Mutations in a minibinder against an EthD domain-containing protein

The target was an EthD domain-containing protein from leotiomyceta.

Target sequence: MLIQILFTQGAVFDTDYYVKVHMPLIAKSFPSTLLSWEVNTLPSDAPFCIQAQVEWTTEEAFASLPNSEAGQKIFADVPNFSKEGPIFMKLQPIAGSA

Starting binder sequence: SGEPVLNLLGLFIKALKRLVKNPPKDKKILKQIVEQFEFSYDVIEVWLKYIDPNDKEKVERAREYMKEFKRLIKELAEGLN

All structures and binding effects described here came from computation, not measurement.

1. Versus the starting design, our first incumbent, the R18Y mutant was predicted to bind worse. R18, on the binder's first helix, had rested against target E84 and formed a salt bridge with it. The mutant could not be placed reliably, but tyrosine has no positive charge, so losing that polar pairing was a plausible cause.

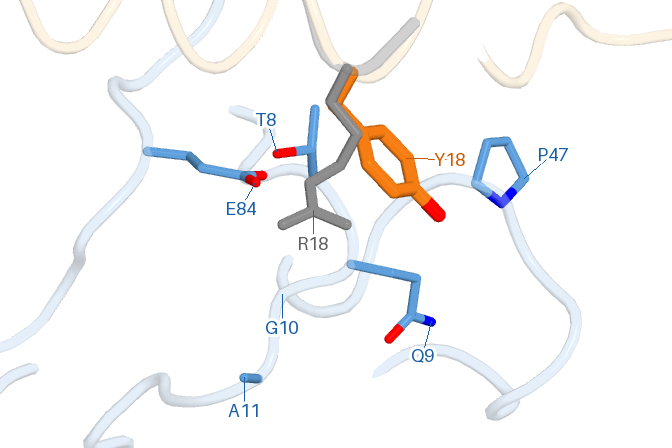
Binder mutation R18Y, with the old side chain in gray, the new one in orange, and target residues including T8, Q9 and E84 in blue. Only one of the repeated predictions is pictured each time, with dashes for its possible hydrogen bonds; the text follows the consensus of the predictions, so the two can differ.

2. As a result of W47M, a great deal of predicted affinity was lost. From the binder's second helix, W47 had touched target F62, A63, P66, F75 and F88 and hydrogen-bonded to the backbone of F62 and A63. No dependable pose emerged for the mutant. Methionine is hydrophobic too, but presumably could replace neither the broad indole ring nor its hydrogen-bond donor.

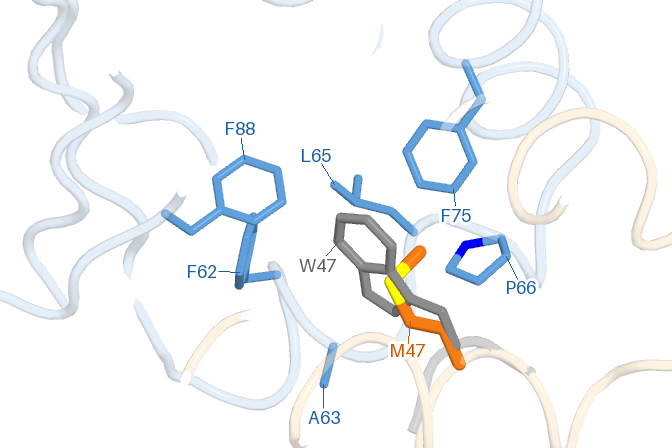
W47M laid onto the earlier design's pose, with target F62, A63, P66, F75 and F88.

3. Predicted affinity for the target after R18M was reduced. Methionine kept a long, flexible side chain on the first helix but gave up the charge that had paired with target E84. The mutant's placement was uncertain, though the outcome suggested that length alone could not stand in for a polar contact.

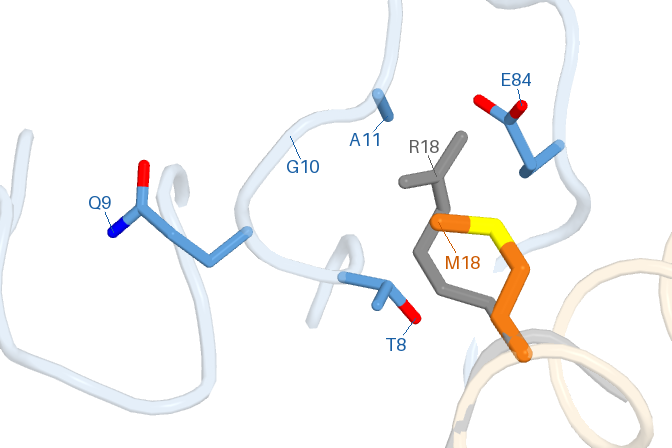
R18M beside target T8, Q9, G10, A11 and E84.

4. Versus the incumbent, A15Y was predicted to bind worse. This first-helix alanine had only grazed target T8, E84 and G85. There may have been too little room for an aromatic ring, but without a trustworthy pose that remained a guess.

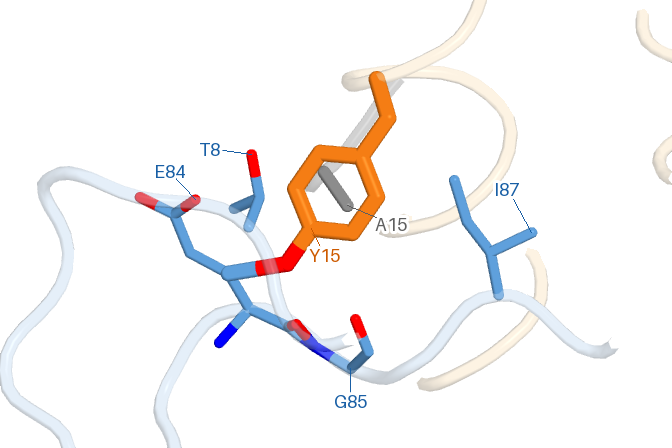
A15Y with target T8, E84, G85 and I87.

5. As a result of L19F, a great deal of predicted affinity was gained, and the mutant became the incumbent. On the first helix, leucine had reached only target T8, whereas phenylalanine also met P47, F48 and I87. The larger ring probably covered a hydrophobic patch that leucine had left open. Elsewhere, binder R18 gained contact with target T8 and binder V46 with target A63, while binder L8 and F12 lost target P86 and G85, respectively.

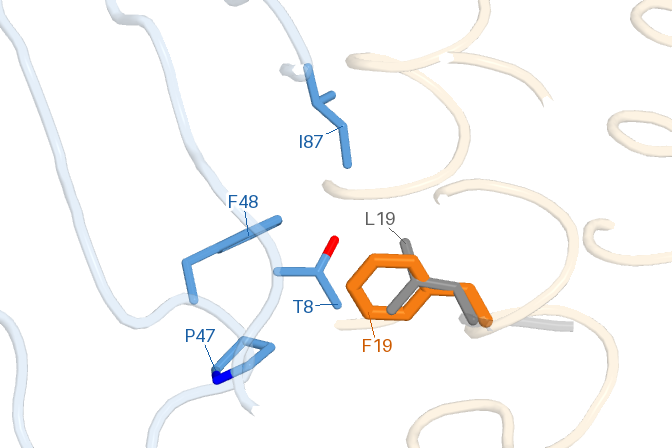
L19F among target T8, P47, F48 and I87.

6. Computed affinity after F37Y was essentially unchanged, and the incumbent stayed. Either ring, projecting from the second helix, lay against target I87. The added hydroxyl found no new partner on the target and apparently cost little.

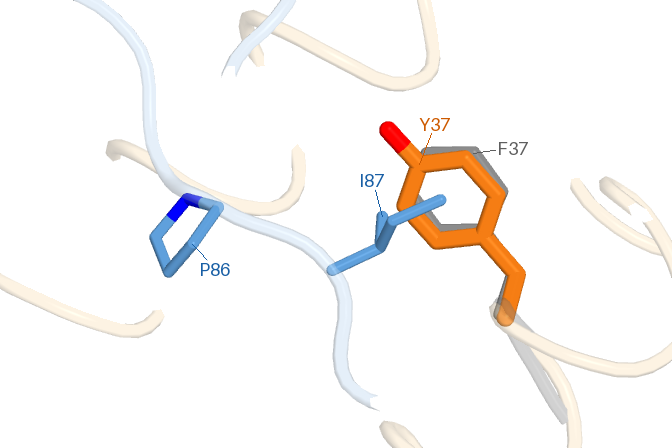
F37Y next to target P86 and I87.

7. Versus the incumbent, F39I was predicted to bind far worse. F39, on the binder's second helix, had spanned target I3, F88, M89 and K90, and isoleucine retained only M89. Both side chains are hydrophobic, so the loss pointed to the reach and flat face of the ring.

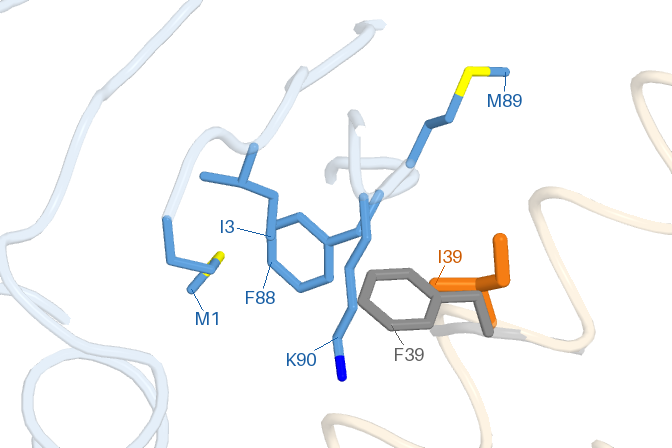
F39I with target M1, I3, F88, M89 and K90.

8. As a result of L8K, modelled affinity fell sharply. The binder's L8, on the first helix, had nestled against target F75 and V78. The mutant had no convincing pose, but a charged amine would probably pay heavily for shedding water between such nonpolar neighbors.

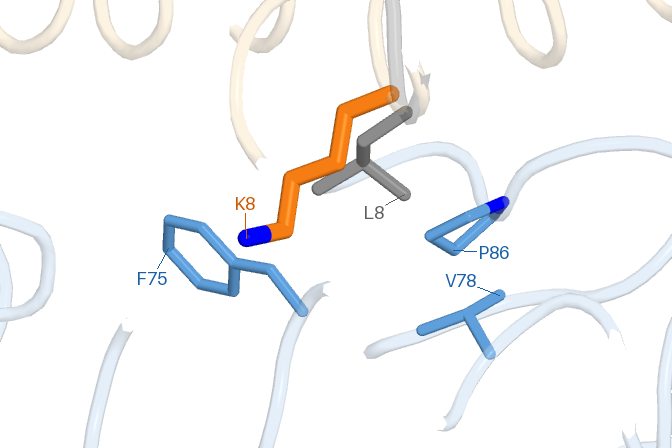
L8K laid onto the earlier design's pose, with target F75, V78 and P86.

9. Predicted affinity after S40Y was greatly reduced. The small second-helix serine had hydrogen-bonded to the backbone of target F88. Tyrosine also has a hydroxyl, but carries it at the far end of a bulky ring. Crowding was a likely explanation, although the mutant's position on the target was unresolved.

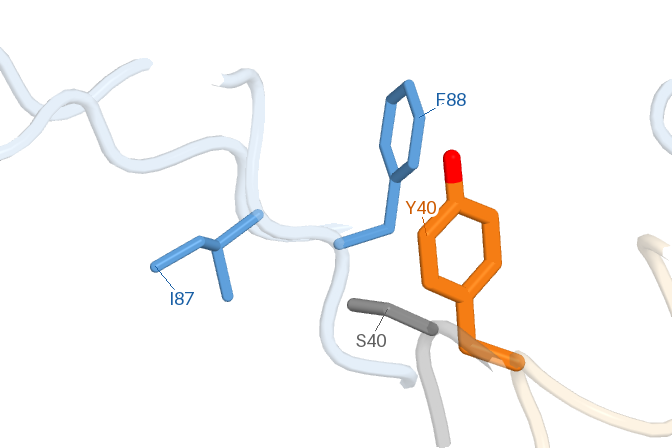
S40Y beside target I87 and F88.

10. Versus the incumbent, V5L was predicted to bind better, and it was carried forward with L19F. This first-helix position touched target P66 and F75 both before and after, so no new partner explained the gain. The longer leucine may simply have fitted the same nonpolar surface more snugly.

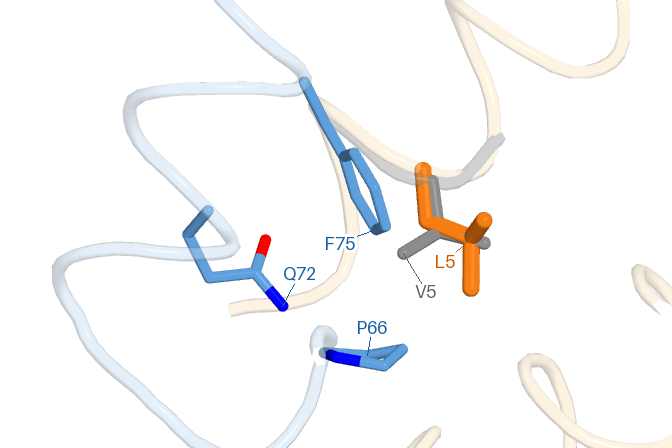
V5L with target P66, Q72 and F75.

11. As a result of R18K, predicted affinity was neither clearly gained nor lost, and arginine stayed. In the incumbent, it touched target T8, A11 and E84. Lysine gave up the first two, kept the contact and salt bridge with E84, and added a hydrogen bond to the backbone of target Q9. Either positive side chain seemed to serve.

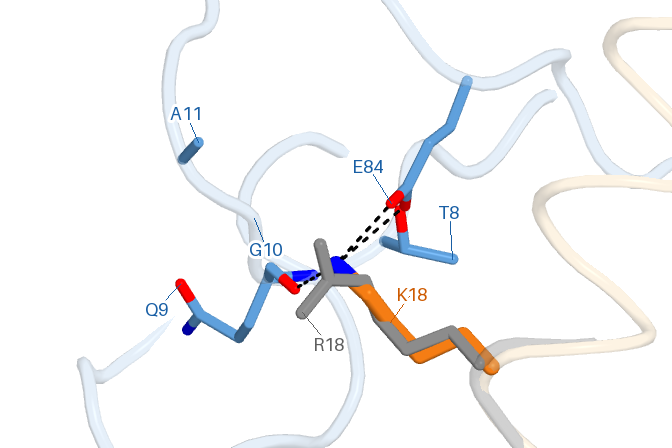
R18K near target T8, Q9, A11 and E84.

12. Computed affinity after A62G was about the same, and the mutation was not kept. Binder position 62 lay on the third helix, where neither alanine nor glycine made lasting contact with the target. Glycine tends to loosen helices, but no such cost was evident in this comparison.

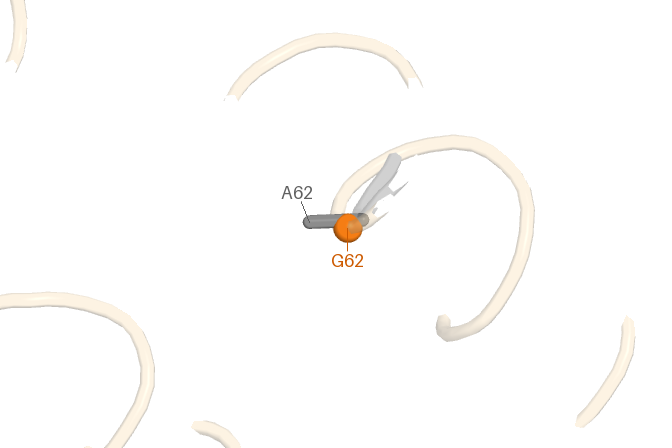
Binder mutation A62G, with no target residue close enough to be drawn.

13. Versus the incumbent, L8F was predicted to bind worse. Phenylalanine kept leucine's contacts with target F75 and V78 and added P86 and F88, while binder P4 picked up target Q72. These extra contacts did not explain the decline. Perhaps the rigid ring sat awkwardly in a space that suited leucine, since touching more residues need not mean fitting them better.

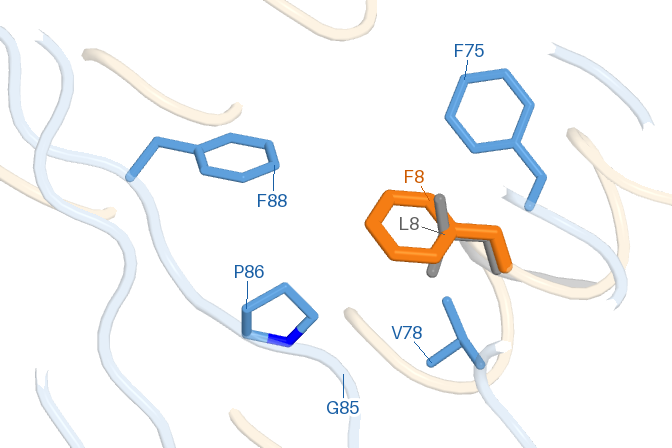
L8F among target F75, V78, P86 and F88.

14. As a result of P4A, predicted affinity hardly moved, and proline stayed. Near the start of the first helix, alanine touched target F75 and A76 just as proline had. The backbone of binder S1 gained a hydrogen bond to target Q72, while binder L5 lost contact with target P66, and these shifts may have offset each other.

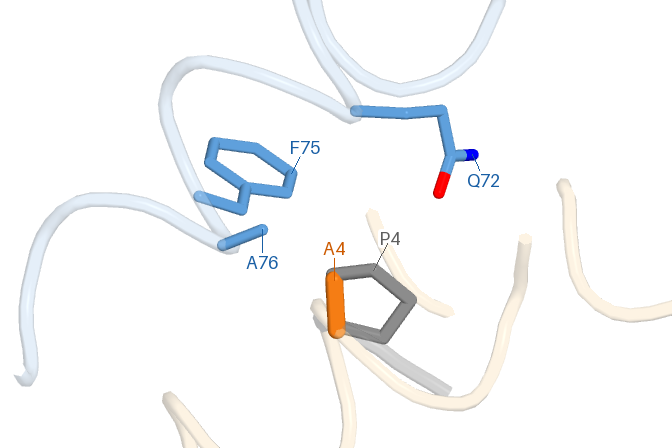
P4A beside target Q72, F75 and A76.

15. Predicted affinity after F12T was improved, and the mutation joined L19F and V5L in the incumbent. The first-helix phenylalanine had leaned on target P86 and F88, whereas threonine hydrogen-bonded to the backbone of P86. Binder L8 also regained target P86, and binder Q36 reached target L6 and F48. A small hydroxyl-bearing residue plausibly satisfied the target's backbone while letting other side chains settle closer.

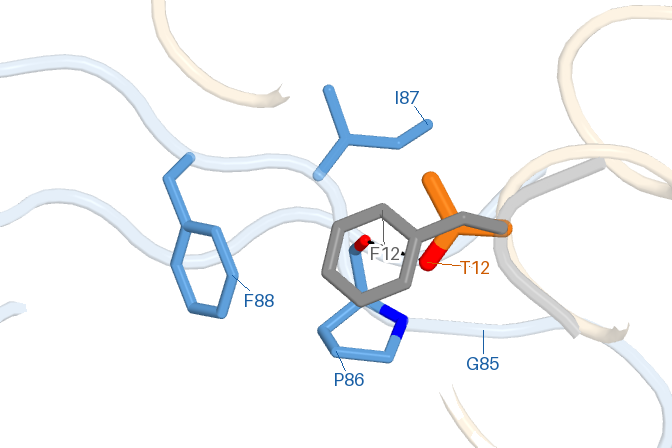
F12T with target G85, P86, I87 and F88.

16. Versus the incumbent, R18S was predicted to bind about equally well and was not adopted. Serine lost arginine's packing against target T8 and E84, along with the salt bridge, but hydrogen-bonded to E84. Binder A15 also gained contact with target I87. A polar link to E84 thus seemed sufficient even without a charge, although tyrosine and methionine had been tried in an earlier incumbent.

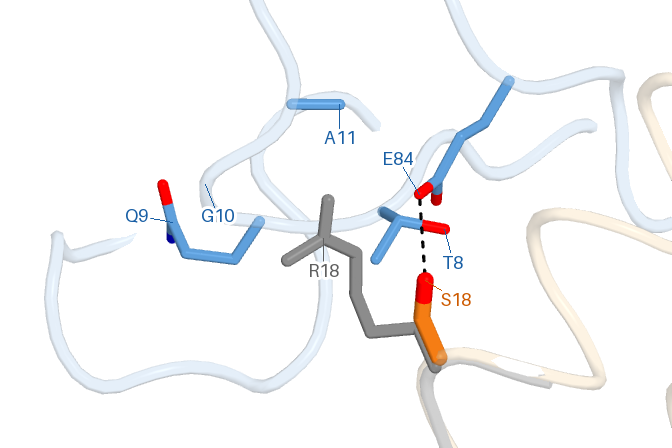
R18S near target T8, Q9, A11 and E84.

17. As a result of S40Q, much predicted affinity was lost. Glutamine kept the hydrogen bond to the backbone of target F88, added one to that of P86, and pressed against I87 and F88. Binder W47 gained a hydrogen bond to the backbone of target A63, but binder Q36 lost target L6 and F48. Taken with S40Y, this suggested a site too tight for a large side chain, whatever bonds it offered.

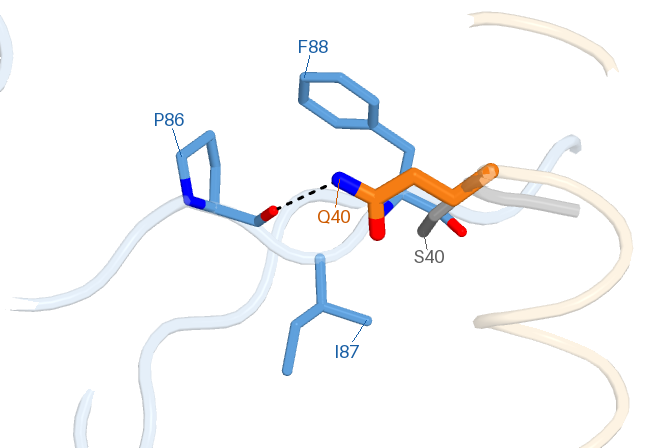
S40Q with target P86, I87 and F88.

18. Computed affinity after L5N was reduced. Asparagine still touched target F75 and formed a hydrogen bond with Q72, but lost P66. Elsewhere, binder L11 and A15 gained target V78 and I87, respectively, and binder W47 bonded to the backbone of target A63. These additions apparently did not repay the loss of leucine's nonpolar surface.

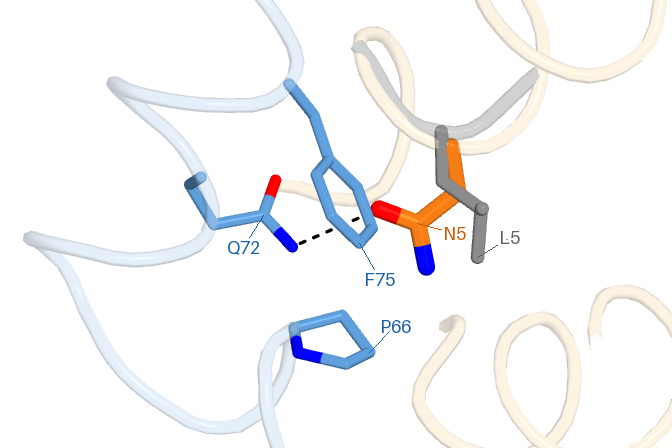
L5N beside target P66, Q72 and F75.

19. Versus the incumbent, T12E was predicted to bind worse. Threonine's hydrogen bond to the backbone of target P86 disappeared, and glutamate merely brushed the target from G85 to F88. Binder L11 and K14 lost their packing against target E84, although binder A15 gained target I87. A charged glutamate cannot donate a hydrogen bond to a backbone carbonyl, and it may also have been repelled by target E84.

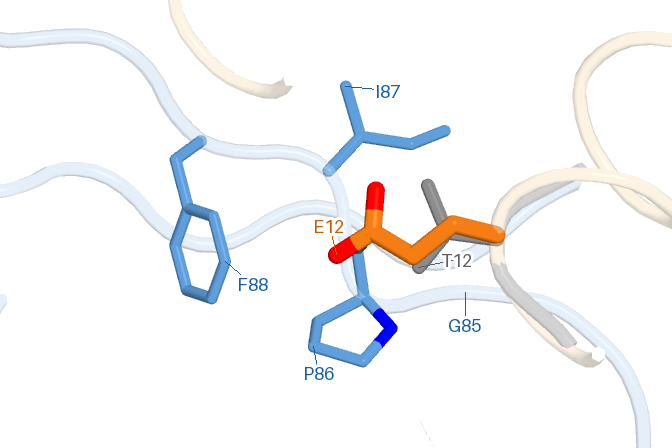
T12E with target G85, P86, I87 and F88.

The best design overall was mutant 15, which carried V5L, F12T and L19F. It was predicted to bind far better than the starting design, and its interface was modelled with confidence.

Final binder sequence: SGEPLLNLLGLTIKALKRFVKNPPKDKKILKQIVEQFEFSYDVIEVWLKYIDPNDKEKVERAREYMKEFKRLIKELAEGLN

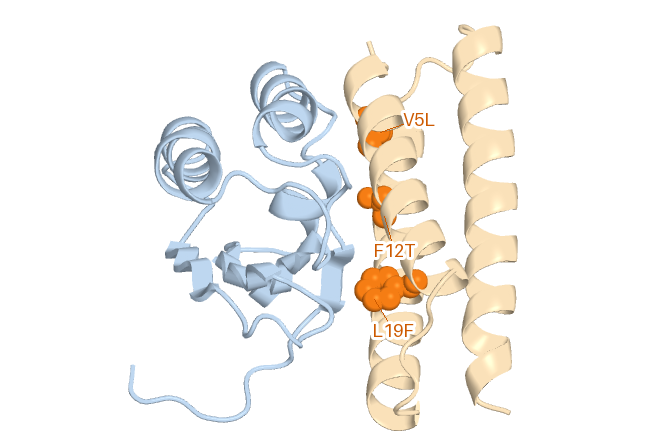
The whole final complex, with the target in pale blue, the binder in pale orange and the side chains that differ from the start as orange spheres.

So what did this target want from a binder? The predictions favored a largely hydrophobic face built from the first two helices. Large aromatic residues carried it at binder F19, against target T8, P47 and F48; at binder F39, across target I3 and F88 to K90; and at binder W47, among target F62, F75 and F88. Leucine was the best residue tried at binder positions 5 and 8, both beside target F75.

Along the target's backbone, the predictions favored small hydroxyl-bearing side chains, with binder T12 bonding to target P86 and binder S40 to target F88. Binder position 18 accepted arginine, lysine or serine, each making a polar contact with target E84. Binder positions 4, 37 and 62 each tolerated the one substitution tried.

On the binder, the predictions argued against bulk at 15 and 40, lysine or phenylalanine at 8, asparagine at 5, glutamate or phenylalanine at 12, tyrosine or methionine at 18, and giving up the rings at 19, 39 and 47. They favored matching each side chain's size and polarity to its own patch of the target over simply adding contacts.